Scientist: The target is a GST C-terminal domain-containing protein from Brassicaceae: MQWFPALRAAAITKSEDAKAKGMEEVEEGLLRLEEAFVALSKGKPFFGGEDIGLMDICFGSFLVLLKAREKLKGEKLLDESKTPSLCKWADEYLSDDTVKNVVPNVDKIAEFIGELEVKGQS

The starting minibinder is: KKKKKDDDDDDDDDEEFENLEEYLRYVLKQFKKLVKKEKNKKVRRKLERLFRRVSTAITNFAQNGGSDSALMDAIELILELAEVLQ

The two are predicted to dock like this:
Amino acid sequence: MQWFPALRAAAITKSEDAKAKGMEEVEEGLLRLEEAFVALSKGKPFFGGEDIGLMDICFGSFLVLLKAREKLKGEKLLDESKTPSLCKWADEYLSDDTVKNVVPNVDKIAEFIGELEVKGQS
Amino acid sequence: KKKKKDDDDDDDDDEEFENLEEYLRYVLKQFKKLVKKEKNKKVRRKLERLFRRVSTAITNFAQNGGSDSALMDAIELILELAEVLQ
């Protein structure tokens, strides 16, 4: 059984196709979240309606890192042509008086992550 | 030998990590508060179970730099939350 662990590890690490499909799944998930926003917000600024609720807090926790990744890689995960309501929501959430006092700077987070990825200097 | 430094730039970087960590702590605290306001006991129990999974996913996402897998896991949890709240 000596080869079995190595074979399993190789199958896990050789997921270039899975990486490409992962981005497709991310896009589909964001489209489903767009539908959920429309249904839950009922024309209001947030998932919670007039005020930030559970969905806003939950998705907002990932939003900063998601936007930092967009800047770093030049990707559009929140694409206005596909998820316009989520794009507007992201702006509303990050501009909220309570949130903006605690949210870190997205540009600086993206810069820092980019420096870490170039850190072949160890 | 390490790049340990007395520069203000290093302090700024450390401060931004601390700001990110503070933000994520704030988010989890607010999530917990909002869960406690849910009066439907069945919904509240579902949210309490989701809270632990959300907390784990947030930590994993922050530590792993937003890999596609971690991002998809987070989206699935958010979608599950949406189903509970509908």

Where do they meet?

Colleague: Three binder helices cover a largely hydrophobic surface around target Leu54, Ile57, Phe62 and Leu65. All structures and outcomes here are computed, not measured in an assay. Each variant modifies the incumbent, the best design so far.

Scientist: What about Leu24→His/Leu34→Ser/Gly66→Asp/Leu79→Tyr? Binder Leu34 touches target Gly53 and Leu54; binder Leu79 touches Arg32 and Leu33.

Colleague: Computed binding goes down. Tyrosine adds target Met1 and Phe4, but serine loses Gly53, possibly loosening that patch.

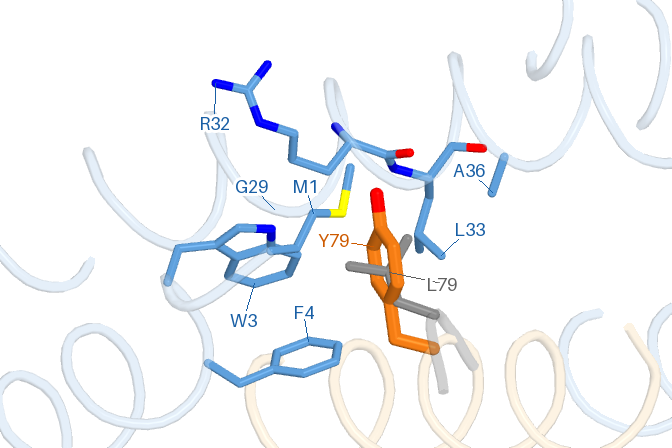
Leu79→Tyr near target Met1, Phe4, Arg32 and Leu33, with the old side chain gray, the new orange and the target blue. Here and below, any dashes link polar atoms that lie close in one sampled model; the text follows the consensus of the predictions, so the two can differ.

Scientist: And Tyr23→Trp/Leu24→Ile/Leu47→Met/Leu71→Gly? Binder Tyr23 hydrogen-bonds to target Gly60 and Tyr93; binder Leu71 meets Val26 and Leu77.

Colleague: This is predicted to weaken binding greatly. Tryptophan lacks those hydrogen bonds and glycine gives up the packing; both losses probably matter.

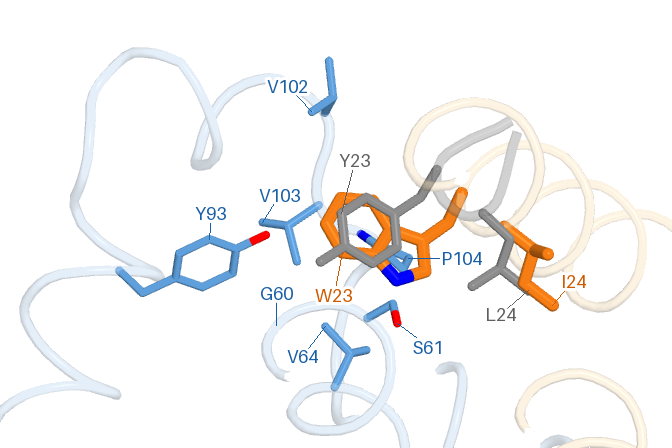
Tyr23→Trp/Leu24→Ile with target Gly60, Ser61 and Tyr93.

Scientist: Tyr23→Glu/Leu71→Phe, at those same contacts?

Colleague: Predicted binding falls. Phenylalanine still reaches target Val26, but glutamate keeps only Pro104, suggesting that site prefers tyrosine's ring and hydroxyl.

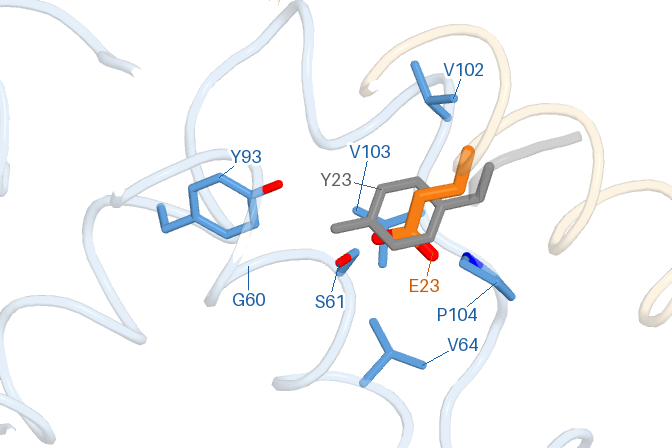
Tyr23→Glu with target Gly60, Tyr93 and Pro104.

Scientist: Ala62→Glu/Gly66→Asp? The alanine touches target Leu65, and the glycine's backbone hydrogen-bonds to Arg69.

Colleague: Computed binding drops. Neither acid finds a steady partner, and nearby packing against target Phe62 recedes. Charge may suit this hydrophobic neighborhood poorly.

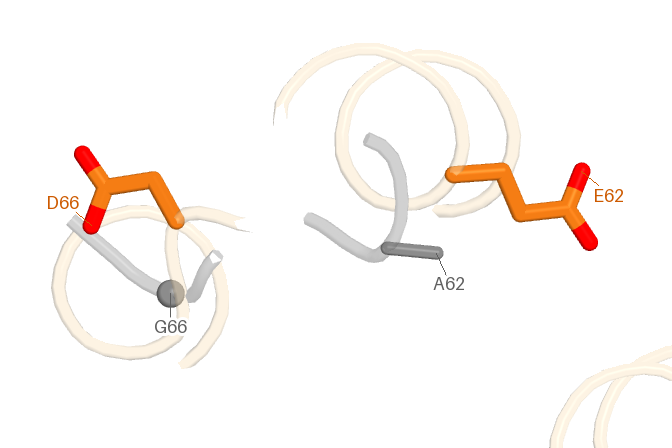
Ala62→Glu/Gly66→Asp, with the old binder laid onto the new pose.

Scientist: Glu76→Asp/Leu85→Ser? Only the leucine has steady partners, target Leu54 and Met55.

Colleague: The pair is predicted to weaken binding. Serine holds neither partner, probably being too small and polar.

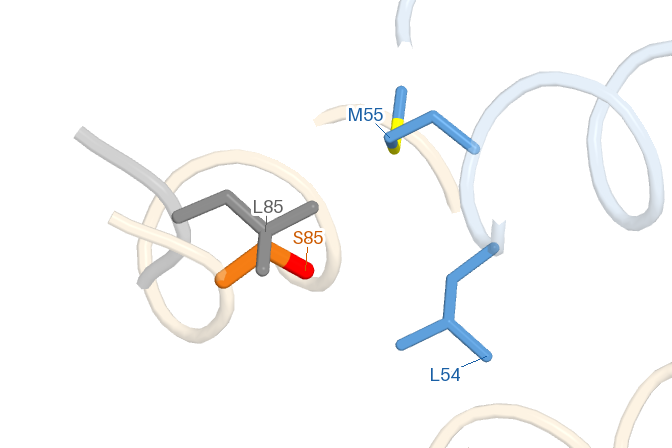
Leu85→Ser with target Leu54 and Met55.

Scientist: Leu79→Trp/Leu85→Val? These leucines cover target Arg32, Leu33, Leu54 and Met55.

Colleague: Computed binding declines. Tryptophan keeps its partners, while the shorter valine loses target Leu54, a plausible cost.

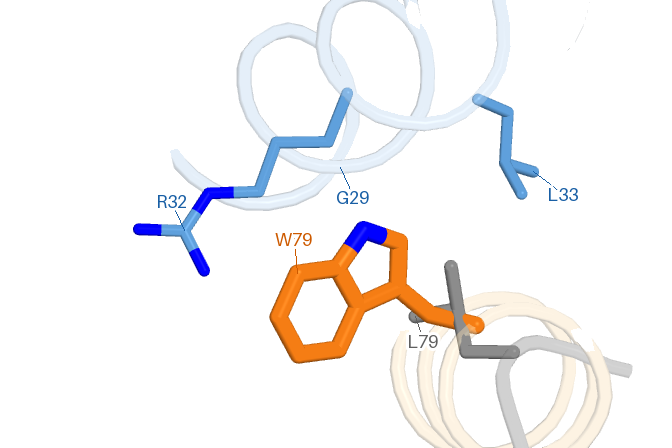
Leu79→Trp with target Gly29, Arg32 and Leu33.

Scientist: Gln30→Arg/Ile78→Leu? The glutamine touches target Ile57; the isoleucine sits among Leu33, Met55, Phe59 and Phe62.

Colleague: Computed binding goes up, making this the incumbent. Arginine adds target Ile52 and a hydrogen bond to Thr98, while leucine adds Cys58. Longer reach and different branching may both help.

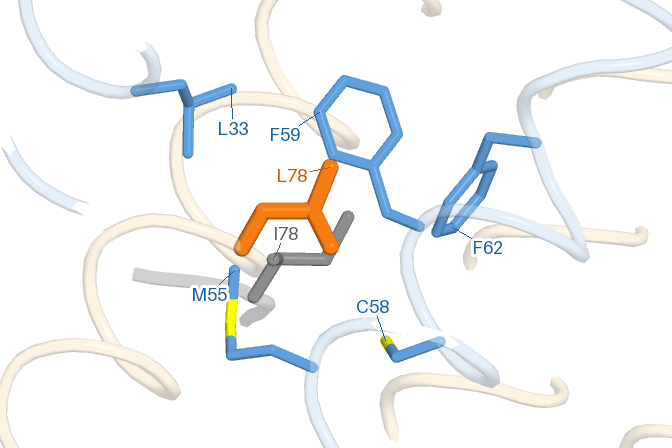
Ile78→Leu with target Leu33, Cys58 and Phe62.

Scientist: Leu20→Pro/Leu34→Val? Binder Leu20 now touches target Leu65, Pro104 and Ile109.

Colleague: Predicted binding falls sharply. The pose shifts, and neighboring contacts with target Lys108 and Phe112 disappear. Proline probably distorts the binder's first helix, though valine also loses target Gly53.

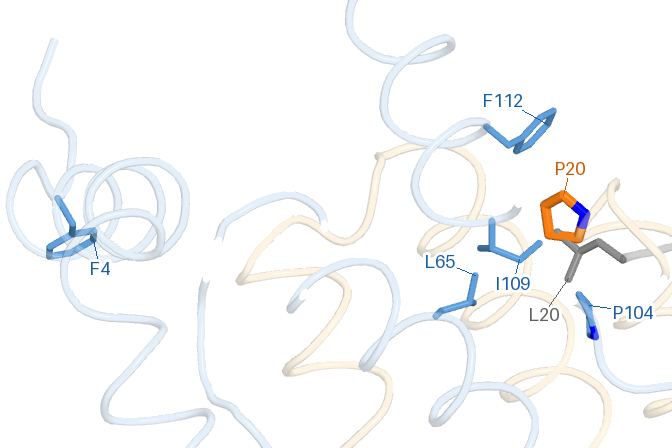
Leu20→Pro with target Leu65, Ile109 and Phe112.

Scientist: Glu16→Asp/Leu20→Met/Leu34→Ala/Ala74→Val? The glutamate hydrogen-bonds to target Asn105 and lies against Lys108 and Ile109.

Colleague: Together they are predicted to weaken binding. Methionine keeps leucine's partners, but aspartate disengages and alanine loses target Gly53, suggesting insufficient reach.

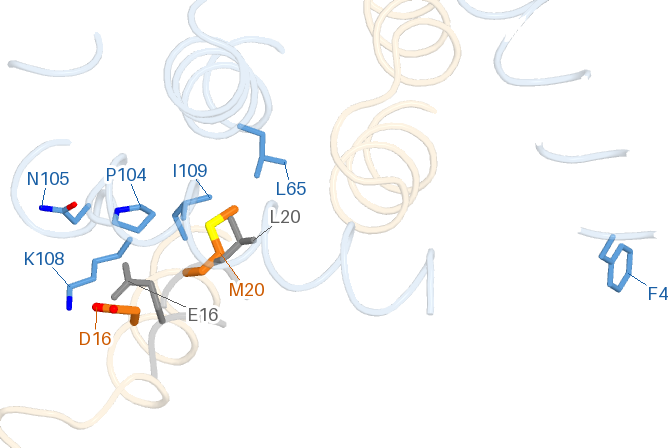
Glu16→Asp/Leu20→Met with target Asn105, Lys108 and Ile109.

Scientist: Val27→Thr/Thr59→Phe/Leu71→Glu/Leu79→Trp? The valine meets target Ile57 and Ser61; binder Leu71 meets Val26, Arg69 and Leu77.

Colleague: Computed binding goes down. Threonine hydrogen-bonds to target Ser61 and glutamate forms a salt bridge with Arg69, apparently too little to repay the lost hydrophobic packing.

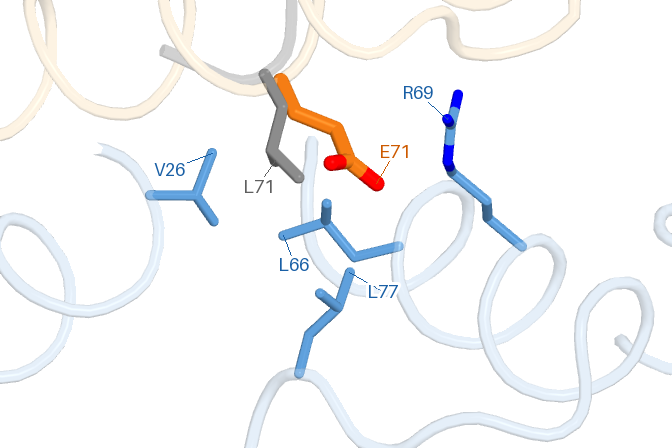
Leu71→Glu with target Val26, Leu66 and Arg69.

Scientist: Leu77→Phe/Leu78→Arg? The first leucine grazes target Phe62; the second fills the pocket around Leu33 and Phe59.

Colleague: Predicted binding weakens. Arginine hydrogen-bonds to target Cys58 and Ser61, but burying its charge probably costs more.

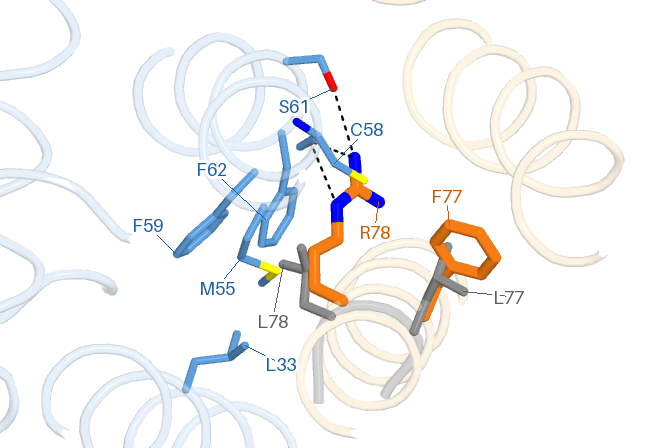
Leu77→Phe/Leu78→Arg with target Cys58, Ser61 and Phe62.

Scientist: Arg30→Lys/Ile58→Asn/Asn64→Ser/Ile75→Leu? Binder Ile58 touches target Ser61 and Phe62; binder Ile75 touches Val26, Gly29 and Leu30.

Colleague: Computed binding is about the same, so the incumbent stays. The new asparagine hydrogen-bonds to target Ser61, perhaps offsetting lysine's loss of Ile52 and Thr98 and leucine's loss of Gly29.

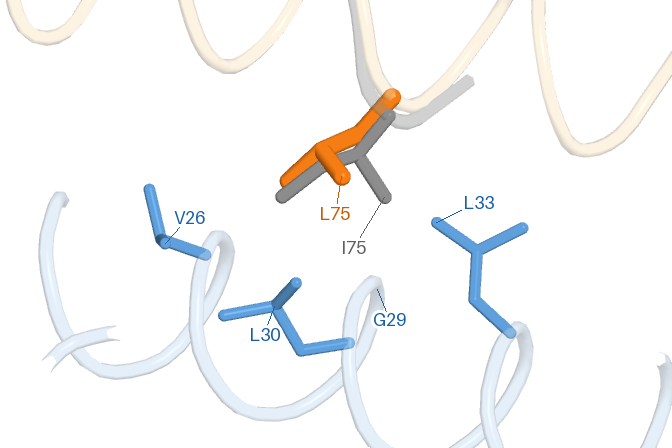
Ile75→Leu with target Val26, Gly29 and Leu30.

Scientist: Gly65→Trp/Asp68→Val? The glycine brushes target Ile113, and the aspartate forms a salt bridge with Arg69.

Colleague: Predicted binding holds roughly level, and neither is kept. Tryptophan spreads over target Arg69, Leu72 and Ile113, while valine reaches Lys19, Gly22 and Met23. That packing may merely balance the lost bridge and a lost Phe62 contact.

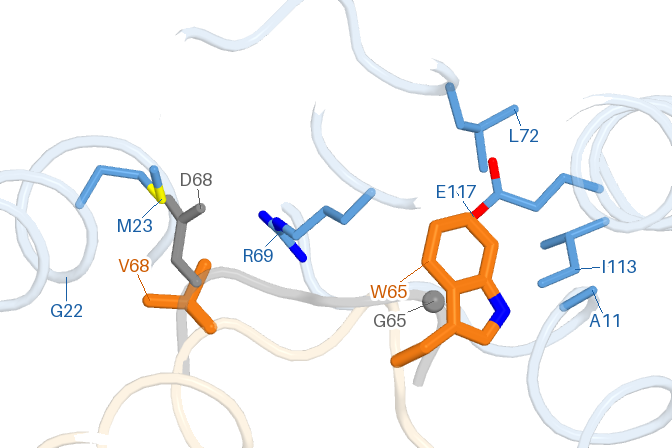
Gly65→Trp/Asp68→Val with target Met23, Arg69 and Ile113.

Scientist: Asn64→Val/Leu85→Ile? The asparagine has no steady partner; the leucine covers target Leu54 and Met55.

Colleague: Computed binding hardly moves, leaving the incumbent in place. Isoleucine swaps target Leu54 for Leu40, seemingly an even trade.

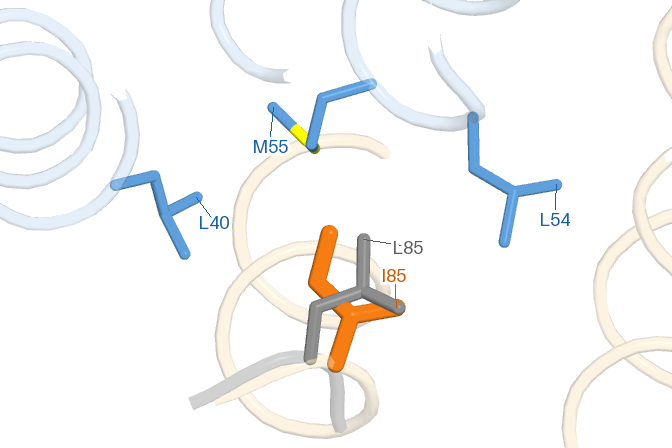
Leu85→Ile with target Leu40, Leu54 and Met55.

Scientist: Lys5→Arg/Phe17→Leu/Phe31→Leu/Ala74→Gly? Binder Phe17 touches target Phe112, binder Phe31 covers Leu54, Ile57 and Cys58, and the alanine meets Phe62.

Colleague: Computed binding drops steeply. Both leucines keep those partners and glycine only skims target Phe62, so contacts hardly explain the size. Smaller side chains may pack loosely, and glycine may destabilize its helix.

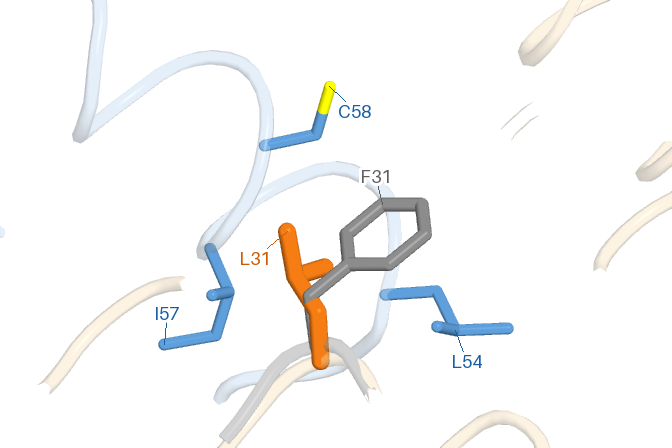
Phe31→Leu with target Leu54, Ile57 and Cys58.

Scientist: Leu34→Phe/Ala57→Gly/Asp68→Ser/Ala74→Ile? The leucine touches target Gly53 and Leu54, both alanines meet Phe62, and the aspartate pairs with Arg69.

Colleague: This is predicted to weaken binding greatly. Phenylalanine trades target Leu54 for Ile52, glycine loses Phe62, and serine drops the salt bridge. Isoleucine may also crowd Phe62, but no single cause is isolated.

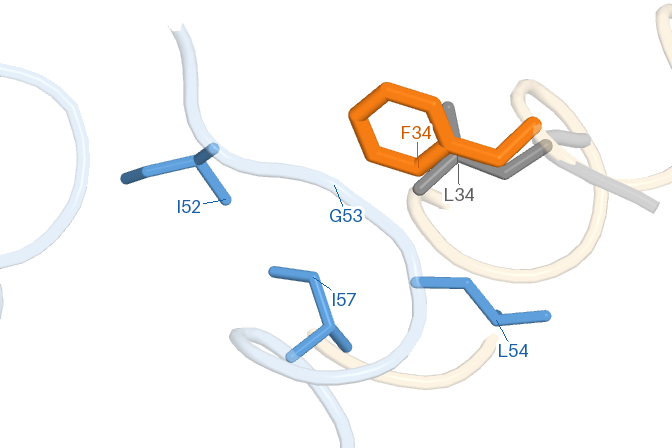
Leu34→Phe with target Ile52, Gly53 and Leu54.

Scientist: Ile58→Asn/Ala62→Val/Asp68→Leu/Met72→Lys? The isoleucine touches target Ser61 and Phe62, the alanine grazes Leu65, the aspartate pairs with Arg69, and the methionine meets Glu25 and Val26.

Colleague: This is predicted to strengthen binding and becomes the incumbent. Asparagine hydrogen-bonds to target Ser61, valine rests against Leu65, leucine covers Gly22, Met23 and Arg69, and lysine keeps Glu25. Fuller packing plausibly outweighs the lost salt bridge, though the credit belongs to the set.

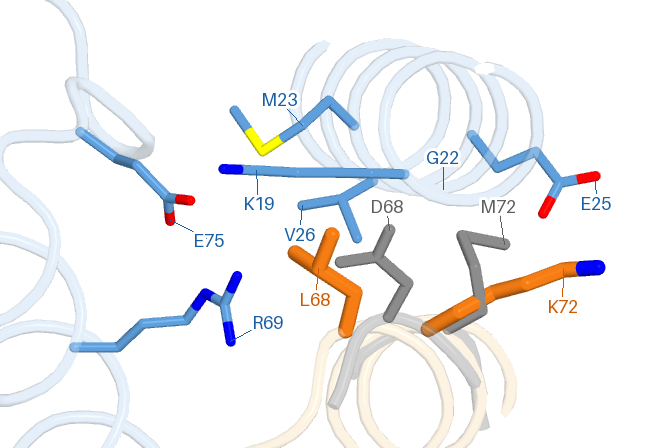
Asp68→Leu/Met72→Lys with target Gly22, Met23, Glu25 and Arg69.

Scientist: Which design is best overall?

Colleague: The one combining Gln30→Arg/Ile78→Leu with Ile58→Asn/Ala62→Val/Asp68→Leu/Met72→Lys. Its interface is confidently modelled, and its predicted binding is far stronger than the starting design's: KKKKKDDDDDDDDDEEFENLEEYLRYVLKRFKKLVKKEKNKKVRRKLERLFRRVSTANTNFVQNGGSLSALKDAIELLLELAEVLQ

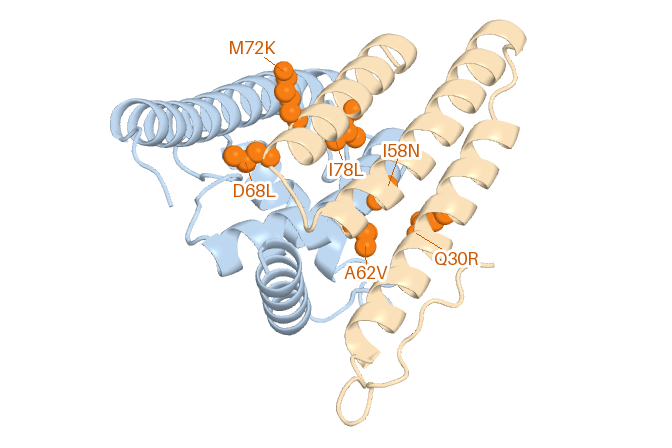
The final complex, target pale blue and binder pale orange, with substituted side chains as orange spheres.

Scientist: So what does this target want from a binder?

Colleague: The predictions favor closely fitted hydrophobic packing with a few well-placed hydrogen bonds, although grouped substitutions make each preference an inference. On the binder's first helix, that means Tyr23 bonding to target Gly60 and Tyr93, long side chains at Glu16 and Arg30, and nonpolar Leu20, Val27, Phe31 and Leu34.

Further along the binder, they favor leucine at 68, 71 and 78, valine at 62, alanine at 74, and leucine or isoleucine at 85, with Asn58 accommodated beside target Ser61. They disfavor charge at binder 23, 71 or 78, proline or glycine within the helices, and shorter side chains at 34 or 85.